# Fitting a minibinder to a bacterial helix-turn-helix protein

The site on this bacterial helix-turn-helix protein posed a mixed chemical problem. Short helices placed leucine side chains among hydroxyl groups and positive charges, next to an extended stretch rich in proline, lysine and arginine. A binder had to cover the nonpolar patches while accommodating their polar neighbors.

Target sequence: MADRSPSARTPPAKPARRAPNNVQRLREEQLLTKAELARKAGVSPLTVTRIEHGLECRVDTKRKIILALGLTPSDRRKVFGPSPGGRLS

Starting design, a 90-residue minibinder: GMEELEEILREAEEAKTLEELSEVMAKLYILIMAGPSDVTAEEMREAYDKIRAKLLKYEEYREHAEEEDEVGEKLLRWYKELEEARKAAQ

Here is the predicted structure of the unmutated complex.
């Protein structure tokens, strides 16, 4: 048998974890477009779109989104935590 | 796989706004993260560069390009490593 190990066949760990968040729901509840949220937060619309798809972002970007949604940094888990419907993972 | 990439590229050619291009790039990121075996790392890089070139025409994107470049480059590097791991397993 070739000496290829399971680690040689194992896909590398993704550099960014795709994790659900509540940014889209909270934005839509306030009747904001992605462009409007991006402008309020001082980020690009691509940044908002990327975050709504669950890609990781820098902590300072998370703070900007939280503040733009009219929330405070203490609400971080409300915005970037699991859905209030109790869905986990 | 390759069918999704071809549709993404067609959408990029048809996109007329920063918001449309932003959705196209997000679709590409998601496709990269799905790790299809029928698209090479070179093909993913070429698609990324095309869409990024269009995004660079917008000041709202350019003002935040450093963070966005970091994200794109991380995903492309990961995809290249995935491709290499698959070749080593063949």
């Amino acid at each position: 048998m070739a000496d290829r190990s399971p680690s040689a066949r194992t896909p590398p760990a993704k550099p960014a974890r795709r994790a659900p968040n509540n940014v889209q729901r909270l934005r839509e509840e306030q009747l904001l477009t992605k462009a409007e949220l991006a402008r309020k937060a001082g980020v690009s619309p691509l940044t908002v779109t990327r975050i709504e798809h669950g890609l990781e972002c820098r902590v300072d970007t998370k703070r900007k989104i939280i503040l733009a949604l009219g929330l405070t940094p203490s609400d971080r888990r409300k915005v970037f935590g699991p859905s209030p419907g109790g869905r986990l993972s | 796989g390759m069918e999704e990439l071809e549709e993404i590229l067609r959408e990029a050619e048809e996109a007329k706004t920063l918001e449309e291009l932003s959705e196209v790039m997000a679709k590409l990121y998601i496709l990269i993260m799905a790790g299809p075996s029928d698209v090479t790392a070179e093909e993913m890089r070429e698609a990324y560069d095309k869409i990024r070139a269009k995004l660079l025409k917008y000041e709202e994107y350019r003002e935040h390009a450093e963070e966005e470049d970091e994200v794109g480059e991380k995903l492309l590097r990961w995809y290249k490593e995935l491709e290499e791991a698959r070749k080593a397993a063949q």

All structures and binding effects described here were predicted by computation, and none was measured. The starting design met the target through its helices 2 and 4. Each mutant was built from the best design so far and compared with it.

## p.Glu7Arg

Modeling suggested that with p.Glu7Arg the binder retained its affinity for the target. Position 7 lay on binder helix 1, where neither glutamate nor arginine made a steady target contact, which probably explains why the charge reversal mattered so little. The starting design was kept.

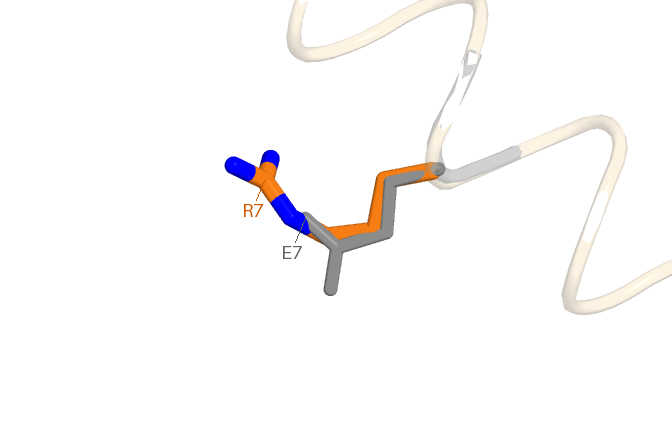
Position 7 in p.Glu7Arg, with the old side chain gray and the new one orange; target residues, blue in the close-ups, are too distant to appear here. Here and below, any dashes link polar atoms that lie close in one sampled model; the text goes by what most predictions agree on, which may be fewer bonds.

## p.Glu68Lys

The binder was changed by p.Glu68Lys, and a severe impairment of predicted binding followed. On helix 4, Glu68 had packed against the target's Leu46 and Thr47, hydrogen-bonded to Thr47 and formed a salt bridge with Arg50. The mutant could not be placed with confidence, so its contacts were unknown. Lysine presumably replaced attraction to Arg50 with repulsion, and it was rejected.

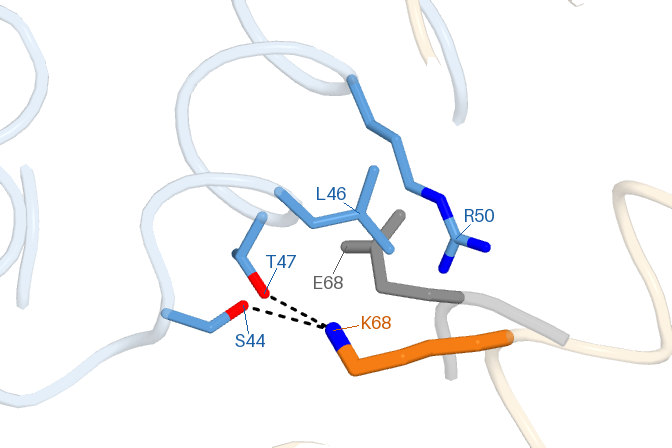
p.Glu68Lys with target Ser44, Leu46, Thr47 and Arg50.

## p.Ser22Arg + p.His64Gln

Once p.Ser22Arg + p.His64Gln was in the sequence, predicted affinity was far lower. Ser22, on helix 2, had rested on the target's Leu46 and hydrogen-bonded to its backbone. His64, on helix 4, had lain against target Val43 and Ser44 and bonded to the Gly42 backbone. No reliable arrangement emerged for the mutant. A long cation may fit poorly where serine sat, but the two mutations could not be judged separately. Both were dropped.

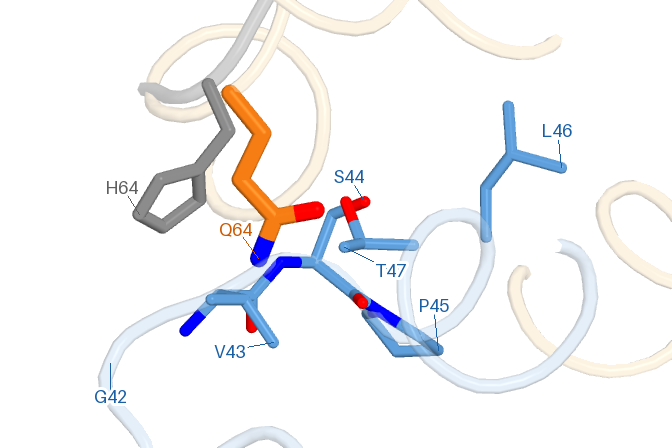
p.His64Gln overlaid on the earlier design's pose, with target Gly42 through Thr47.

## p.His64Asn

With p.His64Asn in place, the binder appeared to match the best design so far in modeled affinity. Asparagine gave up histidine's contacts with the target's Gly42 to Ser44 loop and hydrogen-bonded to target Thr47 instead. One polar attachment seemed able to stand in for another. His64 stayed.

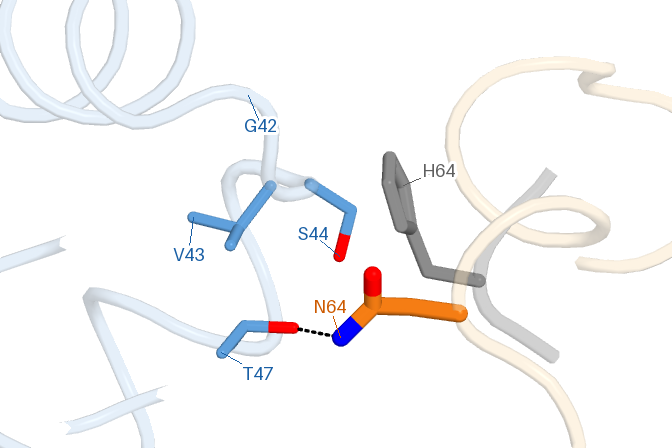
p.His64Asn with target Gly42, Val43, Ser44 and Thr47.

## p.Glu19Asp + p.Gln90Asn

Modeling indicated that p.Glu19Asp + p.Gln90Asn left affinity about where it was. Glu19, on helix 2, had only grazed the target's Ala35, and aspartate brushed Lys34, Ala35 and Pro45. The binder's last residue made no lasting contact in either form. These conservative shortenings probably had little to disturb, and neither was retained.

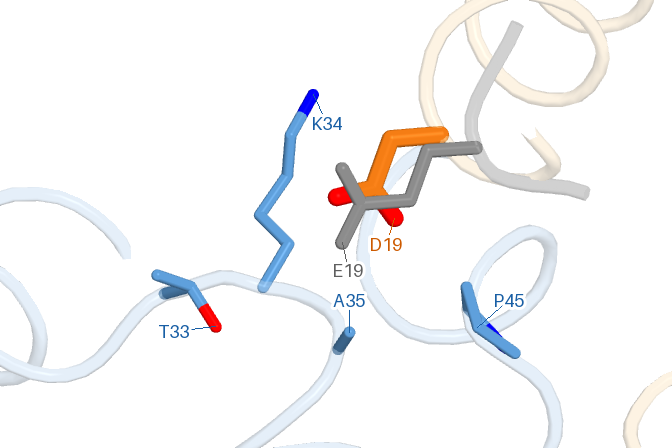
p.Glu19Asp with target Thr33, Lys34, Ala35 and Pro45.

## p.Met33Gln

The next change was p.Met33Gln, and the predicted consequence was enhanced binding. Met33, on helix 2, had packed against the target's Lys14, Arg17, Arg18 and Leu55, with a backbone hydrogen bond to Lys14. Glutamine only skimmed this region. Elsewhere, binder Glu23 gained a hydrogen bond to target His53 and binder Ile30 reached target Leu55, while binder Lys74 and Trp78 lost some hold on the proline-rich stretch.

These contacts did not readily explain the gain, since the His53 bond had also appeared in mutants with unchanged predictions. Gln33 was carried forward.

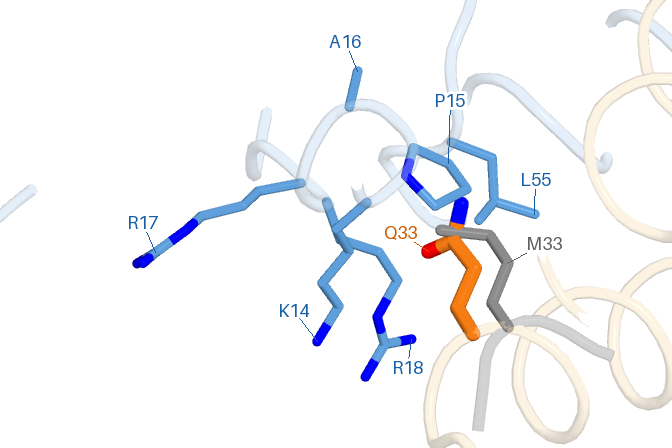
p.Met33Gln with target Lys14 through Arg18 and Leu55.

## p.Ile30Gln + p.Ala85Glu

With p.Ile30Gln + p.Ala85Glu introduced, computed affinity was much lower. Ile30, on helix 2, had packed against the target's Arg18, His53 and Leu55, whereas glutamine made only glancing contact with Arg18 and His53. Position 85, on helix 4, stayed at the fringe of target Pro12. Lost nonpolar packing at position 30 was the likelier cause, though it was not isolated. The pair was discarded.

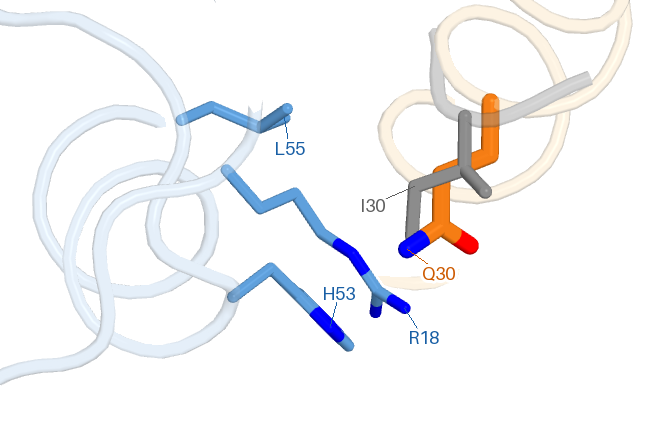
p.Ile30Gln with target Arg18, His53 and Leu55.

## p.Ile30Ala + p.Gln33Phe

Carrying p.Ile30Ala + p.Gln33Phe, the binder was predicted to fall far short of the best design so far. Phe33 packed broadly on the target's Lys14, Ala16, Arg17, Arg18 and Leu55, but Ala30 scarcely reached Arg18. Binder Glu23 and Ala26 also lost contact with target His53. Added bulk one helical turn away apparently could not make up for uncovering that histidine. Neither mutation was kept.

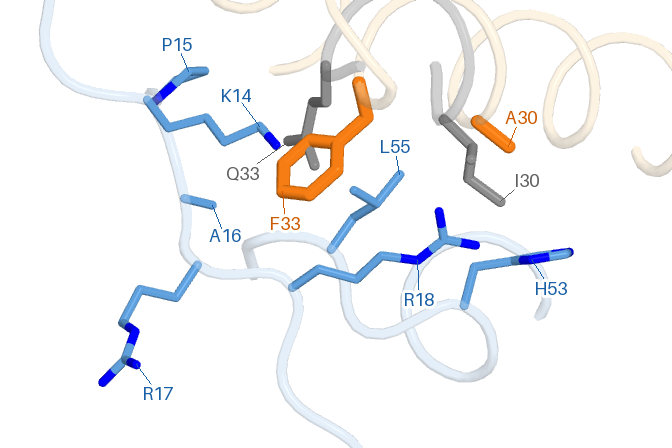
p.Ile30Ala + p.Gln33Phe with target Lys14 through Arg18, His53 and Leu55.

## p.Glu60Asp + p.Glu63Lys

Modeling suggested that upon p.Glu60Asp + p.Glu63Lys the binder gained affinity. Both positions lay on helix 4. Glu60 had packed on the target's Pro45, which the shorter aspartate touched only lightly, and position 63 had no steady target contact before or after. Binder Glu68 gained a hydrogen bond to target Ser44, while binder Glu67 lost its links to target Arg50, Arg58 and Thr61.

The helix may have settled more favorably around Glu68, but the contacts left the cause unclear. Both mutations joined Gln33 in the best design so far.

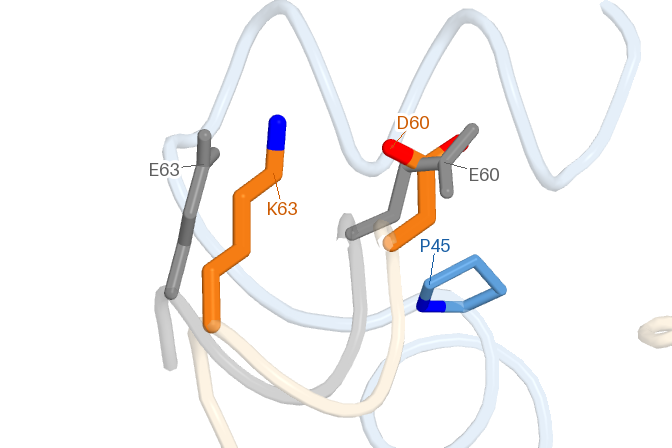
p.Glu60Asp + p.Glu63Lys with target Pro45.

## p.Glu23Ile + p.Leu75Phe

The binder received p.Glu23Ile + p.Leu75Phe, and its predicted binding was impaired. Glu23, on helix 2, had formed a salt bridge with the target's Lys34 and a hydrogen bond with His53, neither of which an isoleucine side chain can make. On helix 4, Phe75 kept leucine's contact with target Pro15 and added Leu55. The polar losses plausibly outweighed this extra packing, and the mutant was set aside.

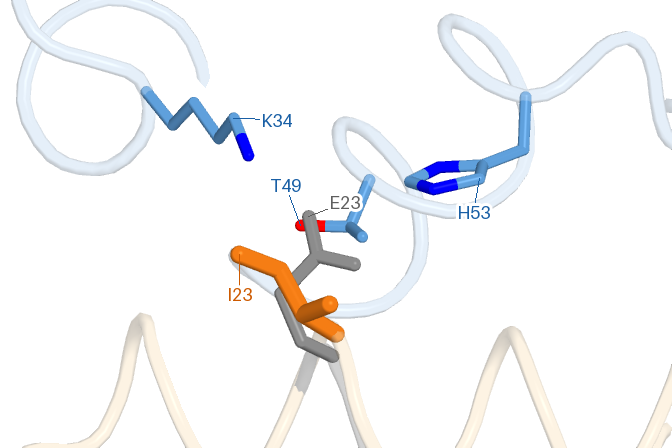
p.Glu23Ile with target Lys34, Thr49 and His53.

## p.Gln33Ser

Once p.Gln33Ser was present, predicted affinity was lower. In the best design so far, Gln33 had come to pack on the target's Pro15. Ser33 offered only a backbone hydrogen bond to target Lys14, and binder Glu68 and Trp78 lost bonds to the target backbone. Serine was probably too short to cover this surface, so glutamine remained.

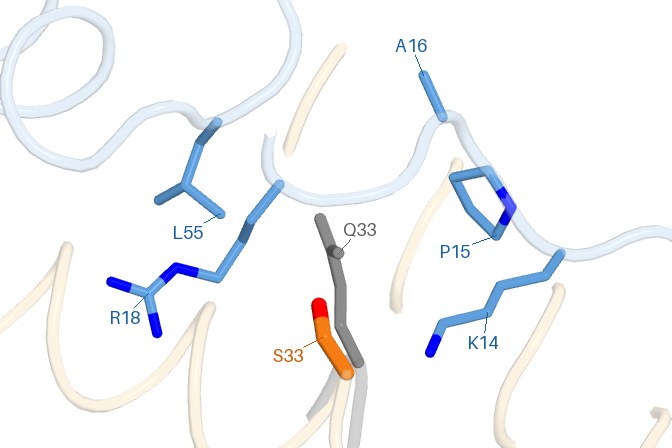
p.Gln33Ser with target Lys14, Pro15, Ala16, Arg18 and Leu55.

## p.Val71His + p.Trp78Tyr

With p.Val71His + p.Trp78Tyr on helix 4, the binder appeared level with the best design so far in computed affinity. His71 packed on the target's Arg50, as valine had. Tyr78 preserved tryptophan's packing on target Pro12, Lys14 and Pro15 but lost the packing and backbone hydrogen bond at Ala13. Aromatic faces sit well against proline rings, which may be why either residue served. The pair was not adopted.

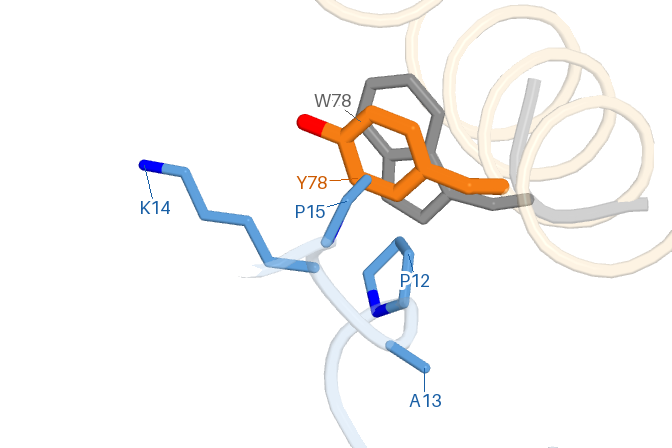
p.Trp78Tyr with target Pro12 through Pro15.

## p.His64Tyr + p.Glu68Phe

Modeling suggested a large loss of affinity upon p.His64Tyr + p.Glu68Phe. His64 had packed on the target's Val43 and Ser44, while Glu68 had bonded to Ser44, Thr47 and Arg50. The mutant's position on the target was too uncertain to assign contacts. Phenylalanine could supply none of glutamate's polar bonds, although crowding by Tyr64 might also have contributed. Both were rejected.

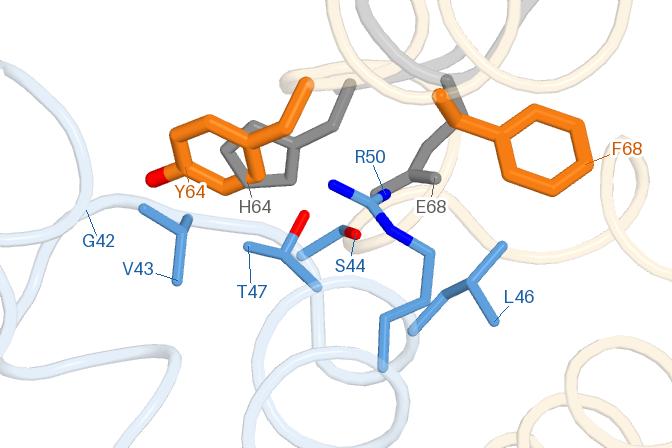
p.His64Tyr + p.Glu68Phe with target Gly42, Val43, Ser44, Leu46, Thr47 and Arg50.

## p.Met25Arg + p.Asp60Ser

The binder was altered by p.Met25Arg + p.Asp60Ser, and predicted binding suffered heavily. Met25, on helix 2, had packed on the target's Leu46, which arginine hardly touched. Position 60 remained peripheral, near target Ser44. Other binder leucines moved against Leu46, yet placing a charge beside this nonpolar side chain was probably costly. The loss of the Asp60 carboxylate could not be excluded as a cause, and neither mutation was kept.

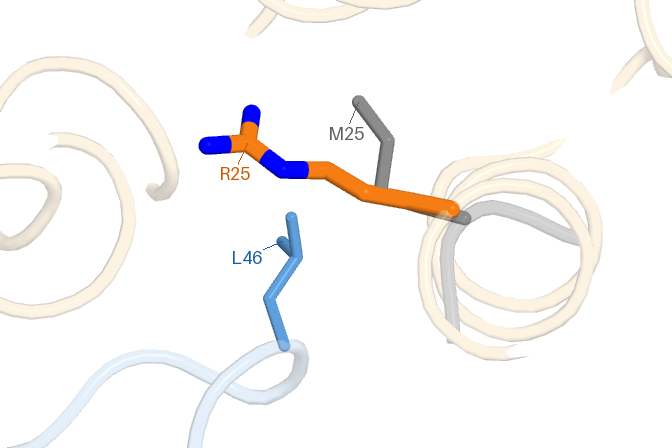
p.Met25Arg with target Leu46.

## p.Ala26Val + p.Gln33Met

Once p.Ala26Val + p.Gln33Met was in the sequence, predicted affinity was higher. Ala26, on helix 2, had made only faint contacts, whereas valine packed on the target's Thr49, Arg50 and His53. The restored Met33 exchanged glutamine's contact with target Pro15 for packing on Ala16, Arg17, Arg18 and Leu55, plus a backbone hydrogen bond to Lys14.

Valine plausibly filled an underpacked space. Methionine had earlier been predicted to trail glutamine, which pointed toward Val26, but valine was never tested alone. Both were carried forward alongside Asp60 and Lys63.

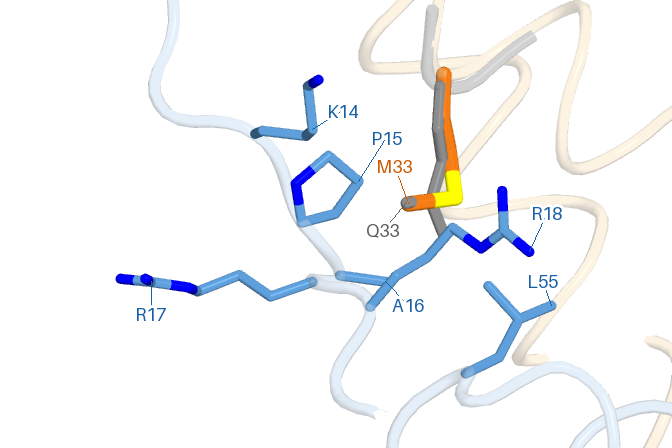
p.Gln33Met with target Lys14 through Arg18 and Leu55.

## p.Glu68Tyr + p.Glu81Thr

With p.Glu68Tyr + p.Glu81Thr in place, the binder was predicted to underperform the best design so far by a wide margin. Tyr68 still hydrogen-bonded to the target's Ser44 and packed on Leu46, but the Thr47 bonds and Arg50 salt bridge were gone. Farther along helix 4, Thr81 packed on target Pro12 as glutamate had. Binder Glu67 paired with Arg50 instead, apparently without compensating. As with lysine and phenylalanine, losing the carboxylate at position 68 was the likely problem, and the mutant was dropped.

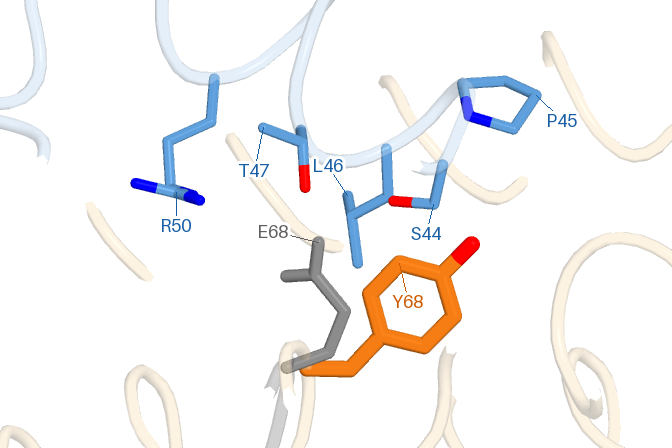
p.Glu68Tyr with target Ser44 through Thr47 and Arg50.

## p.Ile30Arg

Modeling indicated that p.Ile30Arg cost the binder affinity. Isoleucine had packed on the target's Arg18 and His53. Arginine hydrogen-bonded to His53 but brought its positive charge close to Arg18, and binder Glu68 lost bonds to target Ser44 and the Thr47 backbone. Repulsion and lost packing probably outweighed the new bond. Ile30 stayed.

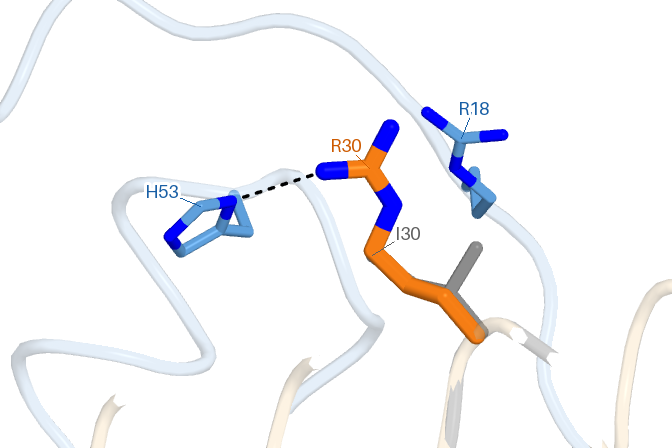
p.Ile30Arg with target Arg18 and His53.

## p.Leu18Ser + p.Met25Val

The binder was changed by p.Leu18Ser + p.Met25Val, both on helix 2, and weaker predicted binding followed. Leu18 had covered the target's Pro45, which serine only brushed. Val25 still packed on target Leu46, though with less reach than methionine. Either reduction in nonpolar bulk could have loosened the fit over these neighboring residues, and neither was retained.

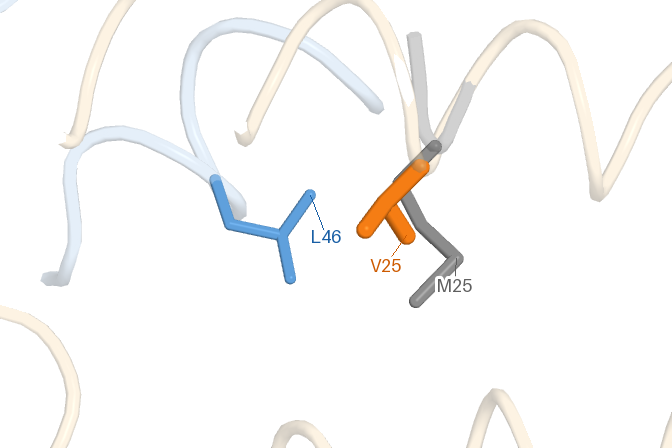
p.Met25Val with target Leu46.

## p.Ile30Phe + p.Leu82Phe

After p.Ile30Phe + p.Leu82Phe, predicted affinity was essentially unchanged. Phe30 kept the packing on the target's Arg18 and His53 and added Leu55. On helix 4, Phe82 extended leucine's contact with target Pro12 to Pro11. However, binder Met33 lost its packing on target Arg17 and Arg18, so gains and losses may have canceled. Unlike the small or polar replacements at position 30, a large nonpolar one seemed tolerated. The pair was not adopted.

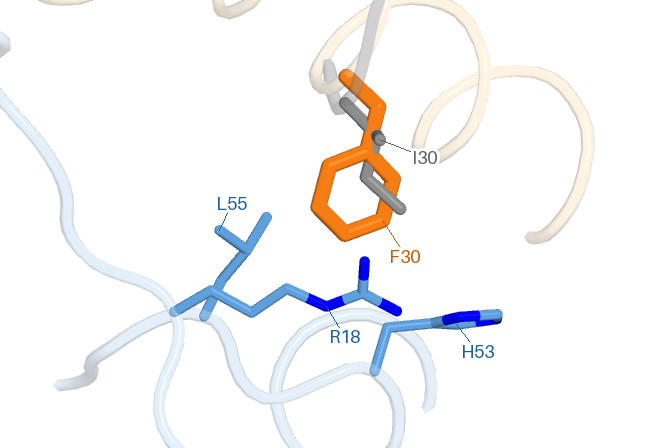
p.Ile30Phe with target Arg18, His53 and Leu55.

## The resulting design

The best design overall differed from the start by p.Ala26Val + p.Glu60Asp + p.Glu63Lys, position 33 having returned to methionine. It was predicted to bind far better than the starting design, with a confidently modeled interface in which Asp60 formed a salt bridge with the target's Arg39.

Final sequence: GMEELEEILREAEEAKTLEELSEVMVKLYILIMAGPSDVTAEEMREAYDKIRAKLLKYEDYRKHAEEEDEVGEKLLRWYKELEEARKAAQ

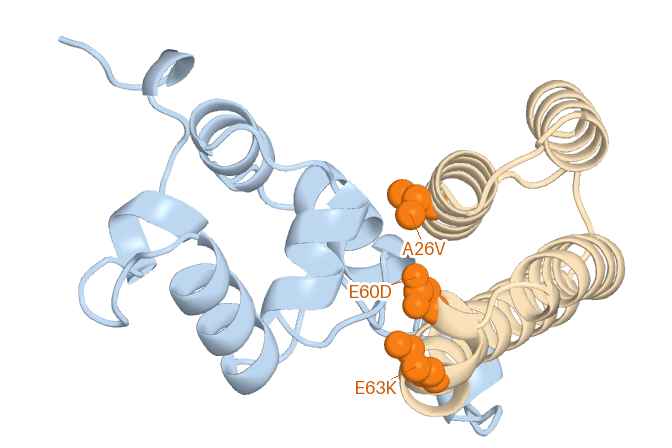
The final complex, with the target pale blue, the binder pale orange and side chains that differ from the start as orange spheres.

## What this target wants from a binder

The predictions favored glutamate at binder position 68, where it bonded to the target's Ser44, Thr47 and Arg50. Glutamate also appeared to suit position 23, between target Lys34 and His53.

Around these polar anchors, the models favored nonpolar cover from helix 2: Leu18 on target Pro45, Met25 on target Leu46, Val26 against target Thr49, Arg50 and His53, and isoleucine or phenylalanine at position 30 against target Arg18 and His53. Position 33 accommodated methionine or glutamine, and position 64 histidine or asparagine. Tryptophan or tyrosine at position 78 served along the target's proline-rich stretch.

The predictions argued against replacing Glu68 or putting arginine at position 30, near the target's own positive charge. Less certainly, because these mutations came in pairs, they disfavored arginine at positions 22 and 25 beside target Leu46, and small or polar side chains at positions 18 and 30.